A binder for this bacterial class I SAM-dependent methyltransferase faces a mixed chemical problem. The site combines nonpolar side chains, which favor burial, with arginines, which need water or polar partners. The binder, a 73-residue miniprotein, approaches it with two helices. All structures and binding outcomes described here are computed rather than measured.

Target sequence: METFHSSLDELWDRAAPESVLDVGCGEGVLTREWAERLGDRRIVGIDLDDVKLRAEWETRRRHNLEYRVEEATALSFADDEFDLVTAIEVLEHVPDPEATVAEMARVAGRRLLVSVPREPLWRGLNMARGAYLRDLGNTPGHVNHWSRRSFVSLLSRHGSVEETRSPFPWTMLLVRVG

Starting binder: HKEEKEQEIKEIKMLLPLMKAAIERIKRKVKEAKENGDKEEEKEYARQLRESIKLFFEVVPELKEVIKEYLAL

The two are predicted to dock like this:
Amino acid sequence: METFHSSLDELWDRAAPESVLDVGCGEGVLTREWAERLGDRRIVGIDLDDVKLRAEWETRRRHNLEYRVEEATALSFADDEFDLVTAIEVLEHVPDPEATVAEMARVAGRRLLVSVPREPLWRGLNMARGAYLRDLGNTPGHVNHWSRRSFVSLLSRHGSVEETRSPFPWTMLLVRVG
Amino acid sequence: HKEEKEQEIKEIKMLLPLMKAAIERIKRKVKEAKENGDKEEEKEYARQLRESIKLFFEVVPELKEVIKEYLAL
Repeated sequence: METFHSSLDELWDRAAPESVLDVGCGEGVLTREWAERLGDRRIVGIDLDDVKLRAEWETRRRHNLEYRVEEATALSFADDEFDLVTAIEVLEHVPDPEATVAEMARVAGRRLLVSVPREPLWRGLNMARGAYLRDLGNTPGHVNHWSRRSFVSLLSRHGSVEETRSPFPWTMLLVRVG
Repeated sequence: HKEEKEQEIKEIKMLLPLMKAAIERIKRKVKEAKENGDKEEEKEYARQLRESIKLFFEVVPELKEVIKEYLAL
């Protein structure tokens, strides 16, 4: 896990964002950590409507941080509104990843920072641990599966992949939109 | 850190051996279901066995890419 976090920190520093939209922020732990790094620069975290998430968000208030309920395929933000748009361990769960990435790219003024499990390694690891064997090692809720190559292909349709990191067993991309 | 890198290398090295061990466990379940006359369990474990072998061979080329990437660093 620390190799994942080191890769994430490195790409965050390369992005040097002036403002951030964190798509699929979950409980908002990482989003809050980023808010602290940003100082007064704006960050918004979004996820679906969930009472547990809203409760967690209430514990993570900061003057530059807002949490909102949003649908990622139809974001309420303007074109180019955020310097960086992130989706960390999100796209494997979304029903329409093409539409989600298209909306993220529309809202992003400069860059996307995204990560997903690297398939079929992720399912192989689950199988090796004896997990989810009736589902052939598939983690519950994973509806999309990408190799490194296929994930790069997806994001390349929406911009130029500037950096690739592959902390085992993930793929992480920094993408310049346009 | 050096210890984090060593843990990652260990996970990479052990993936296929551990998957082989899982396949062997499923093979034993097929044999047990057959010996018990449980045809529905035999069919289910035979399906799991076939698909697990397929997944093993799907993992091999992606893991080779991991190794190439590691050596390029």

Met1, Glu2 and all residues numbered above 100 belong to the target; the others belong to the binder. Each mutant is built on and compared with the reference, the best design so far.

## Mutant 1

With H1N, A22Q and E51G introduced, predicted affinity rises sharply. In helix 1, Ala22 only rests against Met127, whereas Gln22 also hydrogen-bonds to the backbone of Met127 and Ala128. Gly51 gives up most of the glutamate's contact with Leu136, and position 1 stays off the interface. Glu8 also leaves Phe168 for salt bridges with Arg118 and Arg148. The new polar contacts plausibly explain the gain, although no replacement is tested alone. This mutant becomes the reference.

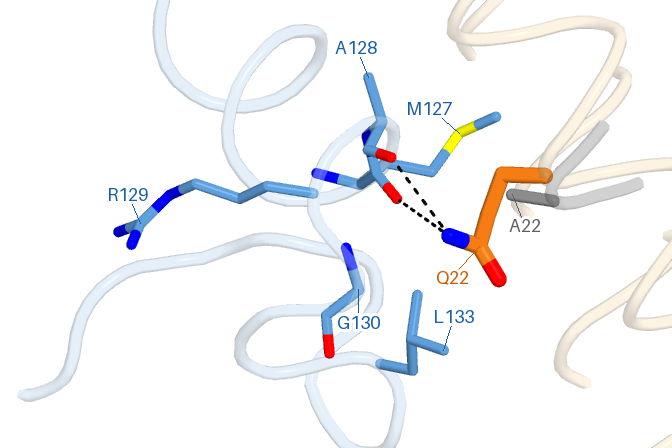
A22Q near target Met127 and Ala128, with the old side chain gray, the new one orange and target residues blue. The close-ups each come from a single predicted structure, whose polar contacts are dashed; the text counts only contacts that most of the models share.

## Mutant 2

In the models, K5S, E8R and E65D appear to compromise binding severely. Ser5 removes a positive charge near Arg148, but Arg8 forfeits the salt bridges to Arg118 and Arg148, and the shorter Asp65 loses Arg149. The binder shifts, taking Ile12 and Leu15 off Leu121. Charge reversal beside the target's arginines is the likeliest cause.

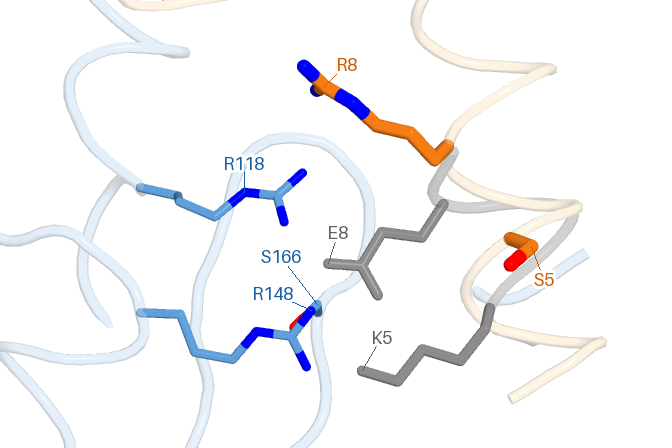
E8R and K5S with target Arg118, Arg148 and Ser166.

## Mutant 3

Incorporating Q7R, E32D and E65I leaves predicted affinity about the same. Arg7 lies against Met1, which glutamine only grazes, and position 32 makes no lasting contact. Ile65 gives up the salt bridge to Arg149, suggesting that this pair is dispensable. The reference is retained.

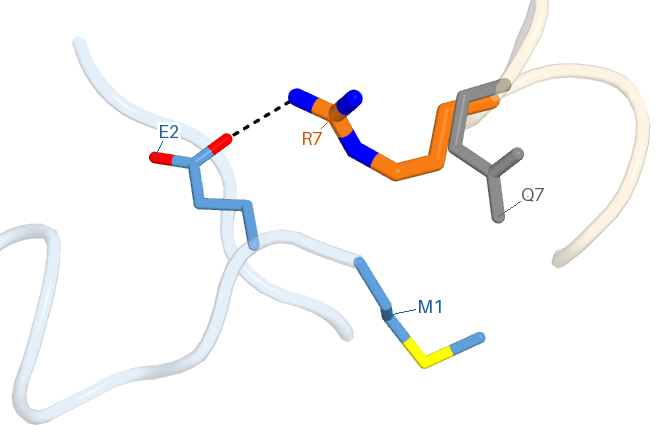
Q7R beside target Met1 and Glu2.

## Mutant 4

For E4L, E44T and E69S, the prediction is much weaker binding. Leu4 removes a like charge near Glu2, but Thr44 and Ser69 replace helix 2 glutamates that pair with Arg134 and Arg148. Losing those pairs may be responsible, although the mutant cannot be placed reliably enough to inspect its contacts.

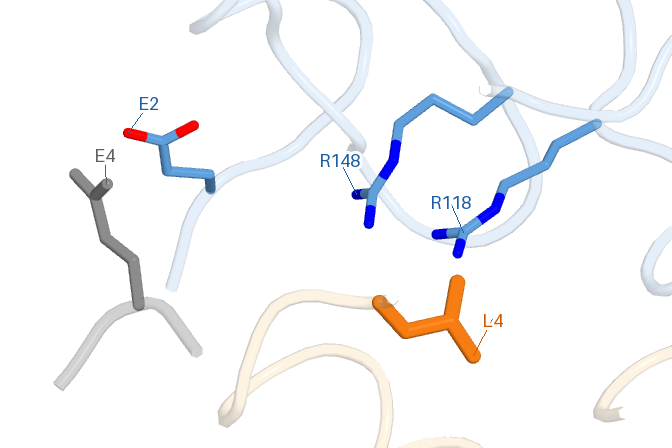
E4L with target Glu2, Arg118 and Arg148, the mutant overlaid on the reference pose.

## Mutant 5

With L18F, R47W and E65D introduced, computed affinity falls steeply. In the reference, Leu18 brushes Ala128, Arg47 hydrogen-bonds to the Arg134 backbone and Glu65 pairs with Arg149. The bulky aromatic rings may fit poorly, but the binding position is again too uncertain to establish a cause.

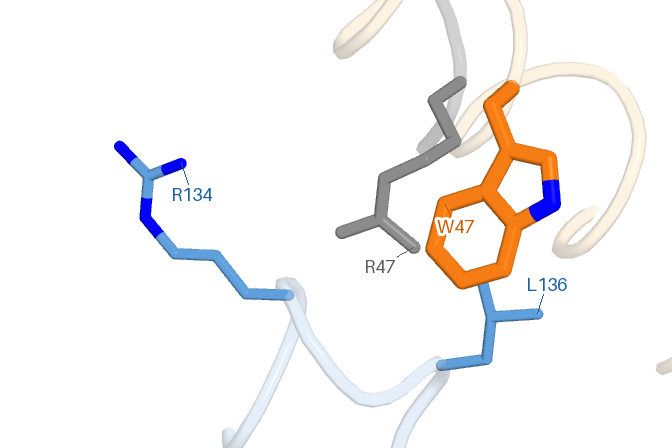
R47W near target Arg134 and Leu136.

## Mutant 6

The replacements S52A, P61G and E65I, all in helix 2, appear to boost predicted binding. Ala52 keeps serine's contact with Met127 without bringing a hydroxyl to this nonpolar side chain. Position 61 makes no lasting contact, though removing proline may relax the helix. Ile65 merely skims Arg149 and also occurs in the neutral mutant 3, which points tentatively to the other two changes. All three pass into the new reference.

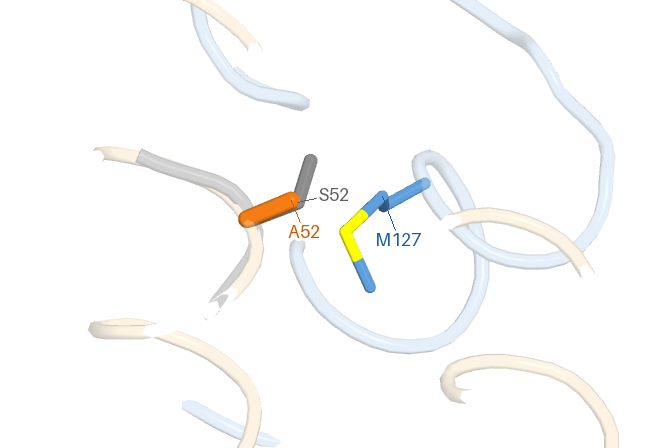
S52A beside target Met127.

## Mutant 7

Incorporating Q48R, E62R and E69L greatly reduces predicted affinity. Arg48 keeps glutamine's contact with Leu133 but brings positive charge next to Arg134. Arg62 loses the salt bridge to Arg118 and the packing against Pro120 and Leu121, while Leu69 cannot pair with Arg148. Each change plausibly worsens the match to a positively charged surface.

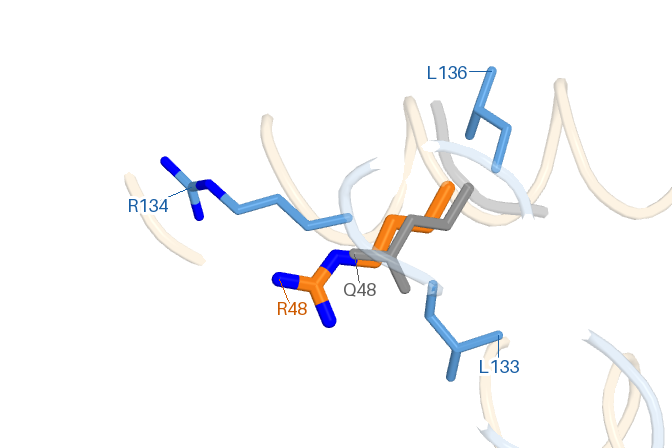
Q48R among target Leu133, Arg134 and Leu136.

## Mutant 8

For E44R, A52R and V59L, modelled binding is much worse. Leu59 extends valine's contact with Pro120 to Leu121 and Gly124, and Arg52 reaches past Met127 to Leu136. However, Arg44 turns attraction to Arg134 into repulsion, and the hydrogen bonds from Arg47 to Arg134 and Gln22 to Ala128 disappear. The added packing apparently cannot offset these losses.

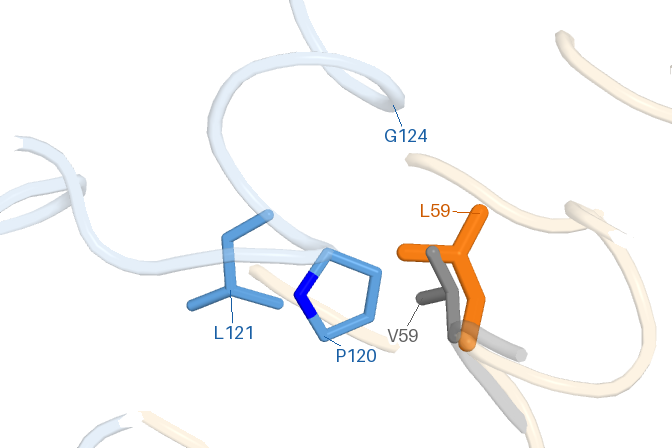
V59L with target Pro120, Leu121 and Gly124.

## Mutant 9

With L18D, R25A and Q48Y introduced, predicted affinity falls. Asp18 sits closer against Ala128 than leucine does, placing charge on a nonpolar surface. Tyr48 trades Leu133 for Arg134, and position 25 stays out of contact. Gln22, although unchanged, loses its backbone hydrogen bonds, which may account for the decline.

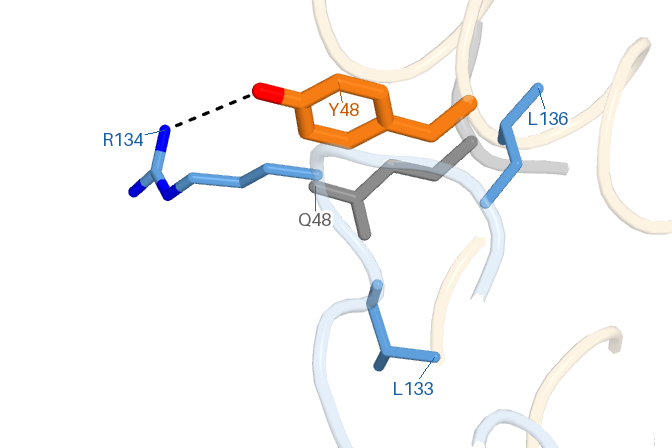
Q48Y near target Leu133, Arg134 and Leu136.

## Mutant 10

In the calculations, Q7R, Q22I and L55Y appear to weaken binding. Ile22 touches Met127 and Ala128, but its hydrocarbon side chain cannot hydrogen-bond to their backbone. Tyr55 gains a hydrogen bond to Arg123 while losing leucine's contact with Gly124, and the salt bridge between Glu58 and Arg123 breaks. Arg7, now against Glu2, is tolerated in mutant 3, so suspicion falls on positions 22 and 55.

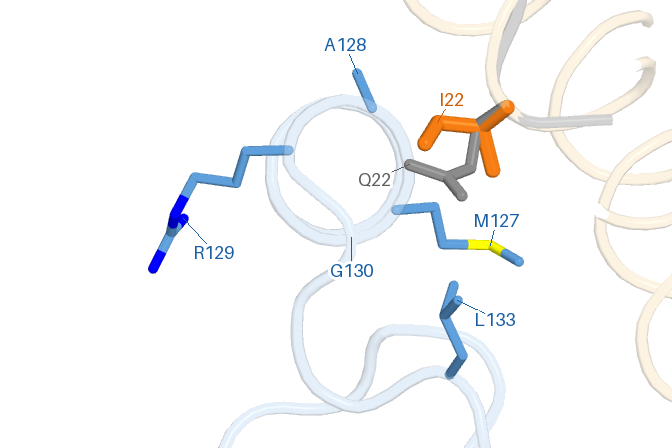
Q22I beside target Met127 and Ala128.

## Mutant 11

Incorporating I12L, R47K and V59T is predicted to reduce affinity. Leu12 preserves the contact with Leu121. Lys47, however, loses arginine's hydrogen bond to the Arg134 backbone, and the more polar Thr59 hardly meets Pro120. Conserving charge or shape alone seems insufficient here.

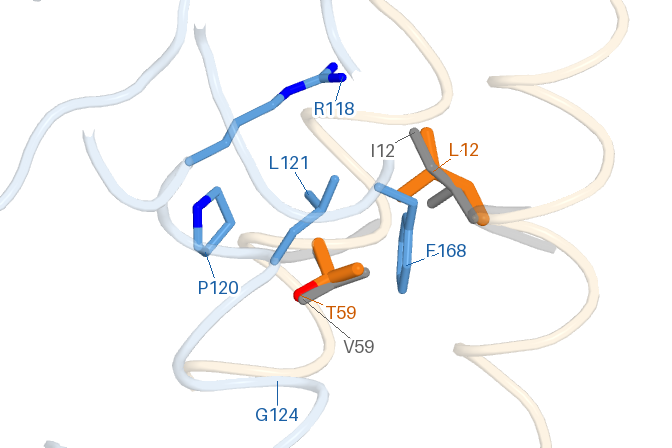
I12L and V59T with target Pro120, Leu121 and Phe168.

## Mutant 12

For L15V, L18Y and E62D, computed binding worsens. The shorter Val15 retains Leu125 and Phe168 but loses Gly124. Tyr18 presses on Ala128 and, as in mutant 9, closer contact there accompanies loss of the Gln22 hydrogen bonds. Asp62 keeps Arg118 and Pro120 but releases Leu121.

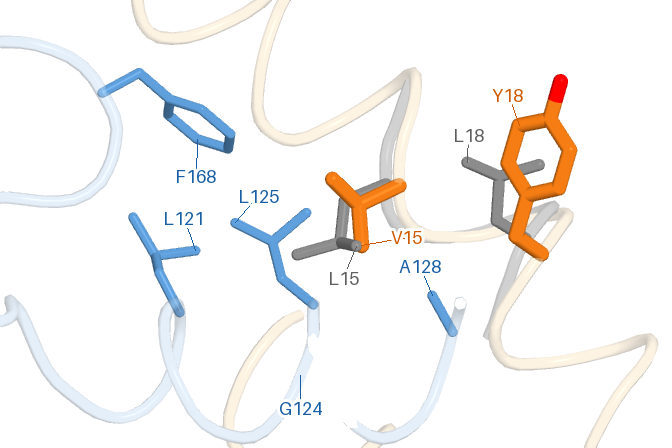
L15V and L18Y with target Gly124, Leu125, Ala128 and Phe168.

## Mutant 13

With L55N, E58Y and E69Q introduced, modelled affinity drops. Asn55 gains a hydrogen bond to the Leu136 backbone but abandons Gly124 and Met127. Tyr58 still touches Pro120 yet cannot form a salt bridge with Arg123, and Gln69 reduces the Arg148 salt bridge to a hydrogen bond. Neutral hydrogen bonds seem poor substitutes for the lost packing and charge pairs.

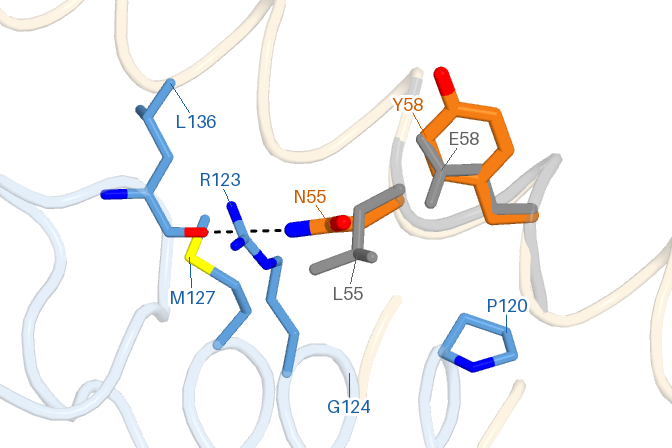
L55N and E58Y with target Pro120, Arg123, Met127 and Leu136.

## Mutant 14

According to the models, I12E, E44Q and E62R appear to impair binding badly. Glu12 largely withdraws from nonpolar Leu121, and Gln44 holds Arg134 by only a hydrogen bond. Arg62 loses Arg118 and Leu121 and approaches the like-charged Arg149. New salt bridges elsewhere, including Glu11 with Arg118, evidently fail to compensate.

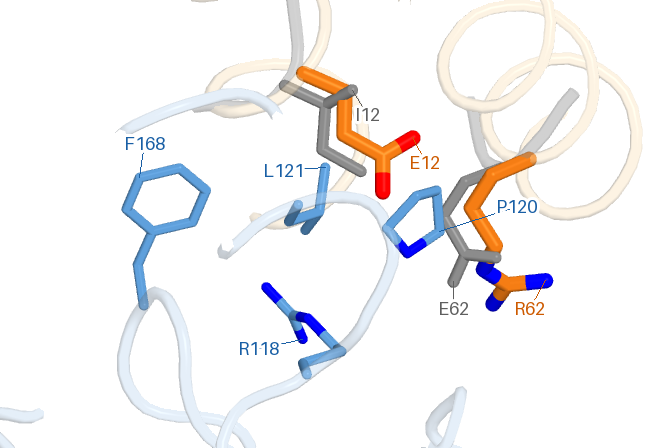
E62R and I12E with target Arg118, Pro120 and Leu121.

## Mutant 15

Incorporating R28Q, F56Y and E62D leaves predicted affinity essentially unchanged. Positions 28 and 56 make no lasting target contact before or after. Asp62 again keeps the Arg118 salt bridge while losing Leu121. Charge therefore seems more important than length here, and the decline in mutant 12 probably arises at position 15 or 18. The reference stands.

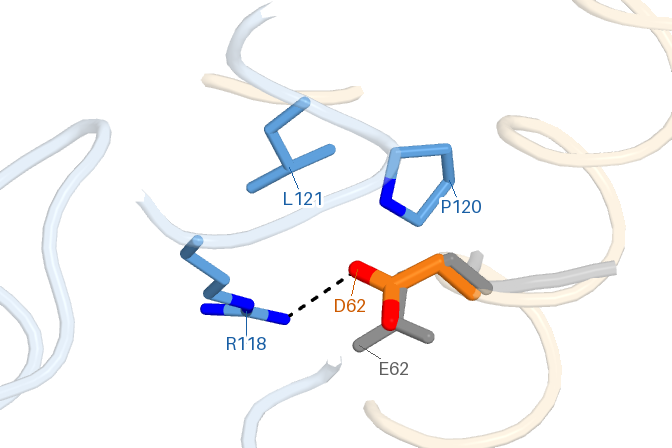
E62D with target Arg118, Pro120 and Leu121.

## What the predictions favor

The best design is mutant 6, carrying H1N, A22Q, E51G, S52A, P61G and E65I. Its interface is modelled with confidence, and it is predicted to bind far better than the starting design.

Final binder: NKEEKEQEIKEIKMLLPLMKAQIERIKRKVKEAKENGDKEEEKEYARQLRGAIKLFFEVVGELKIVIKEYLAL

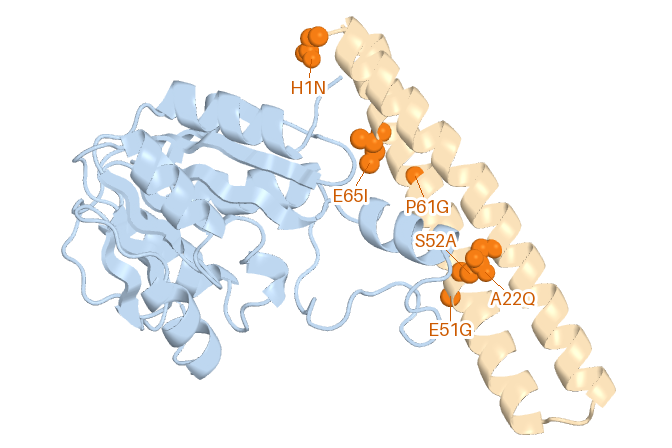
The final complex, with the target pale blue, the binder pale orange and side chains that differ from the start shown as orange spheres.

Because the replacements come in groups, preferences at single positions remain inferences. The predictions favor a nonpolar center: Ile12 against Leu121, Leu15 against Gly124, Leu125 and Phe168, Val59 against Pro120, and Met19, a small Ala52 and Leu55 around Met127. Beside it, they favor side chains that hydrogen-bond to the target backbone, with Gln22 reaching Met127 and Ala128, and Arg47 reaching Arg134.

Around this center, they favor acids facing the target's arginines: Glu8 for Arg118 and Arg148, Glu44 for Arg134, Glu58 for Arg123, glutamate or aspartate at 62 for Arg118, and Glu69 for Arg148. Position 65 need not be acidic. The changes to avoid are positive charge at 8, 44, 48 or 62, polar side chains at 12, 55 or 59, and replacements at 18 that may dislodge Gln22.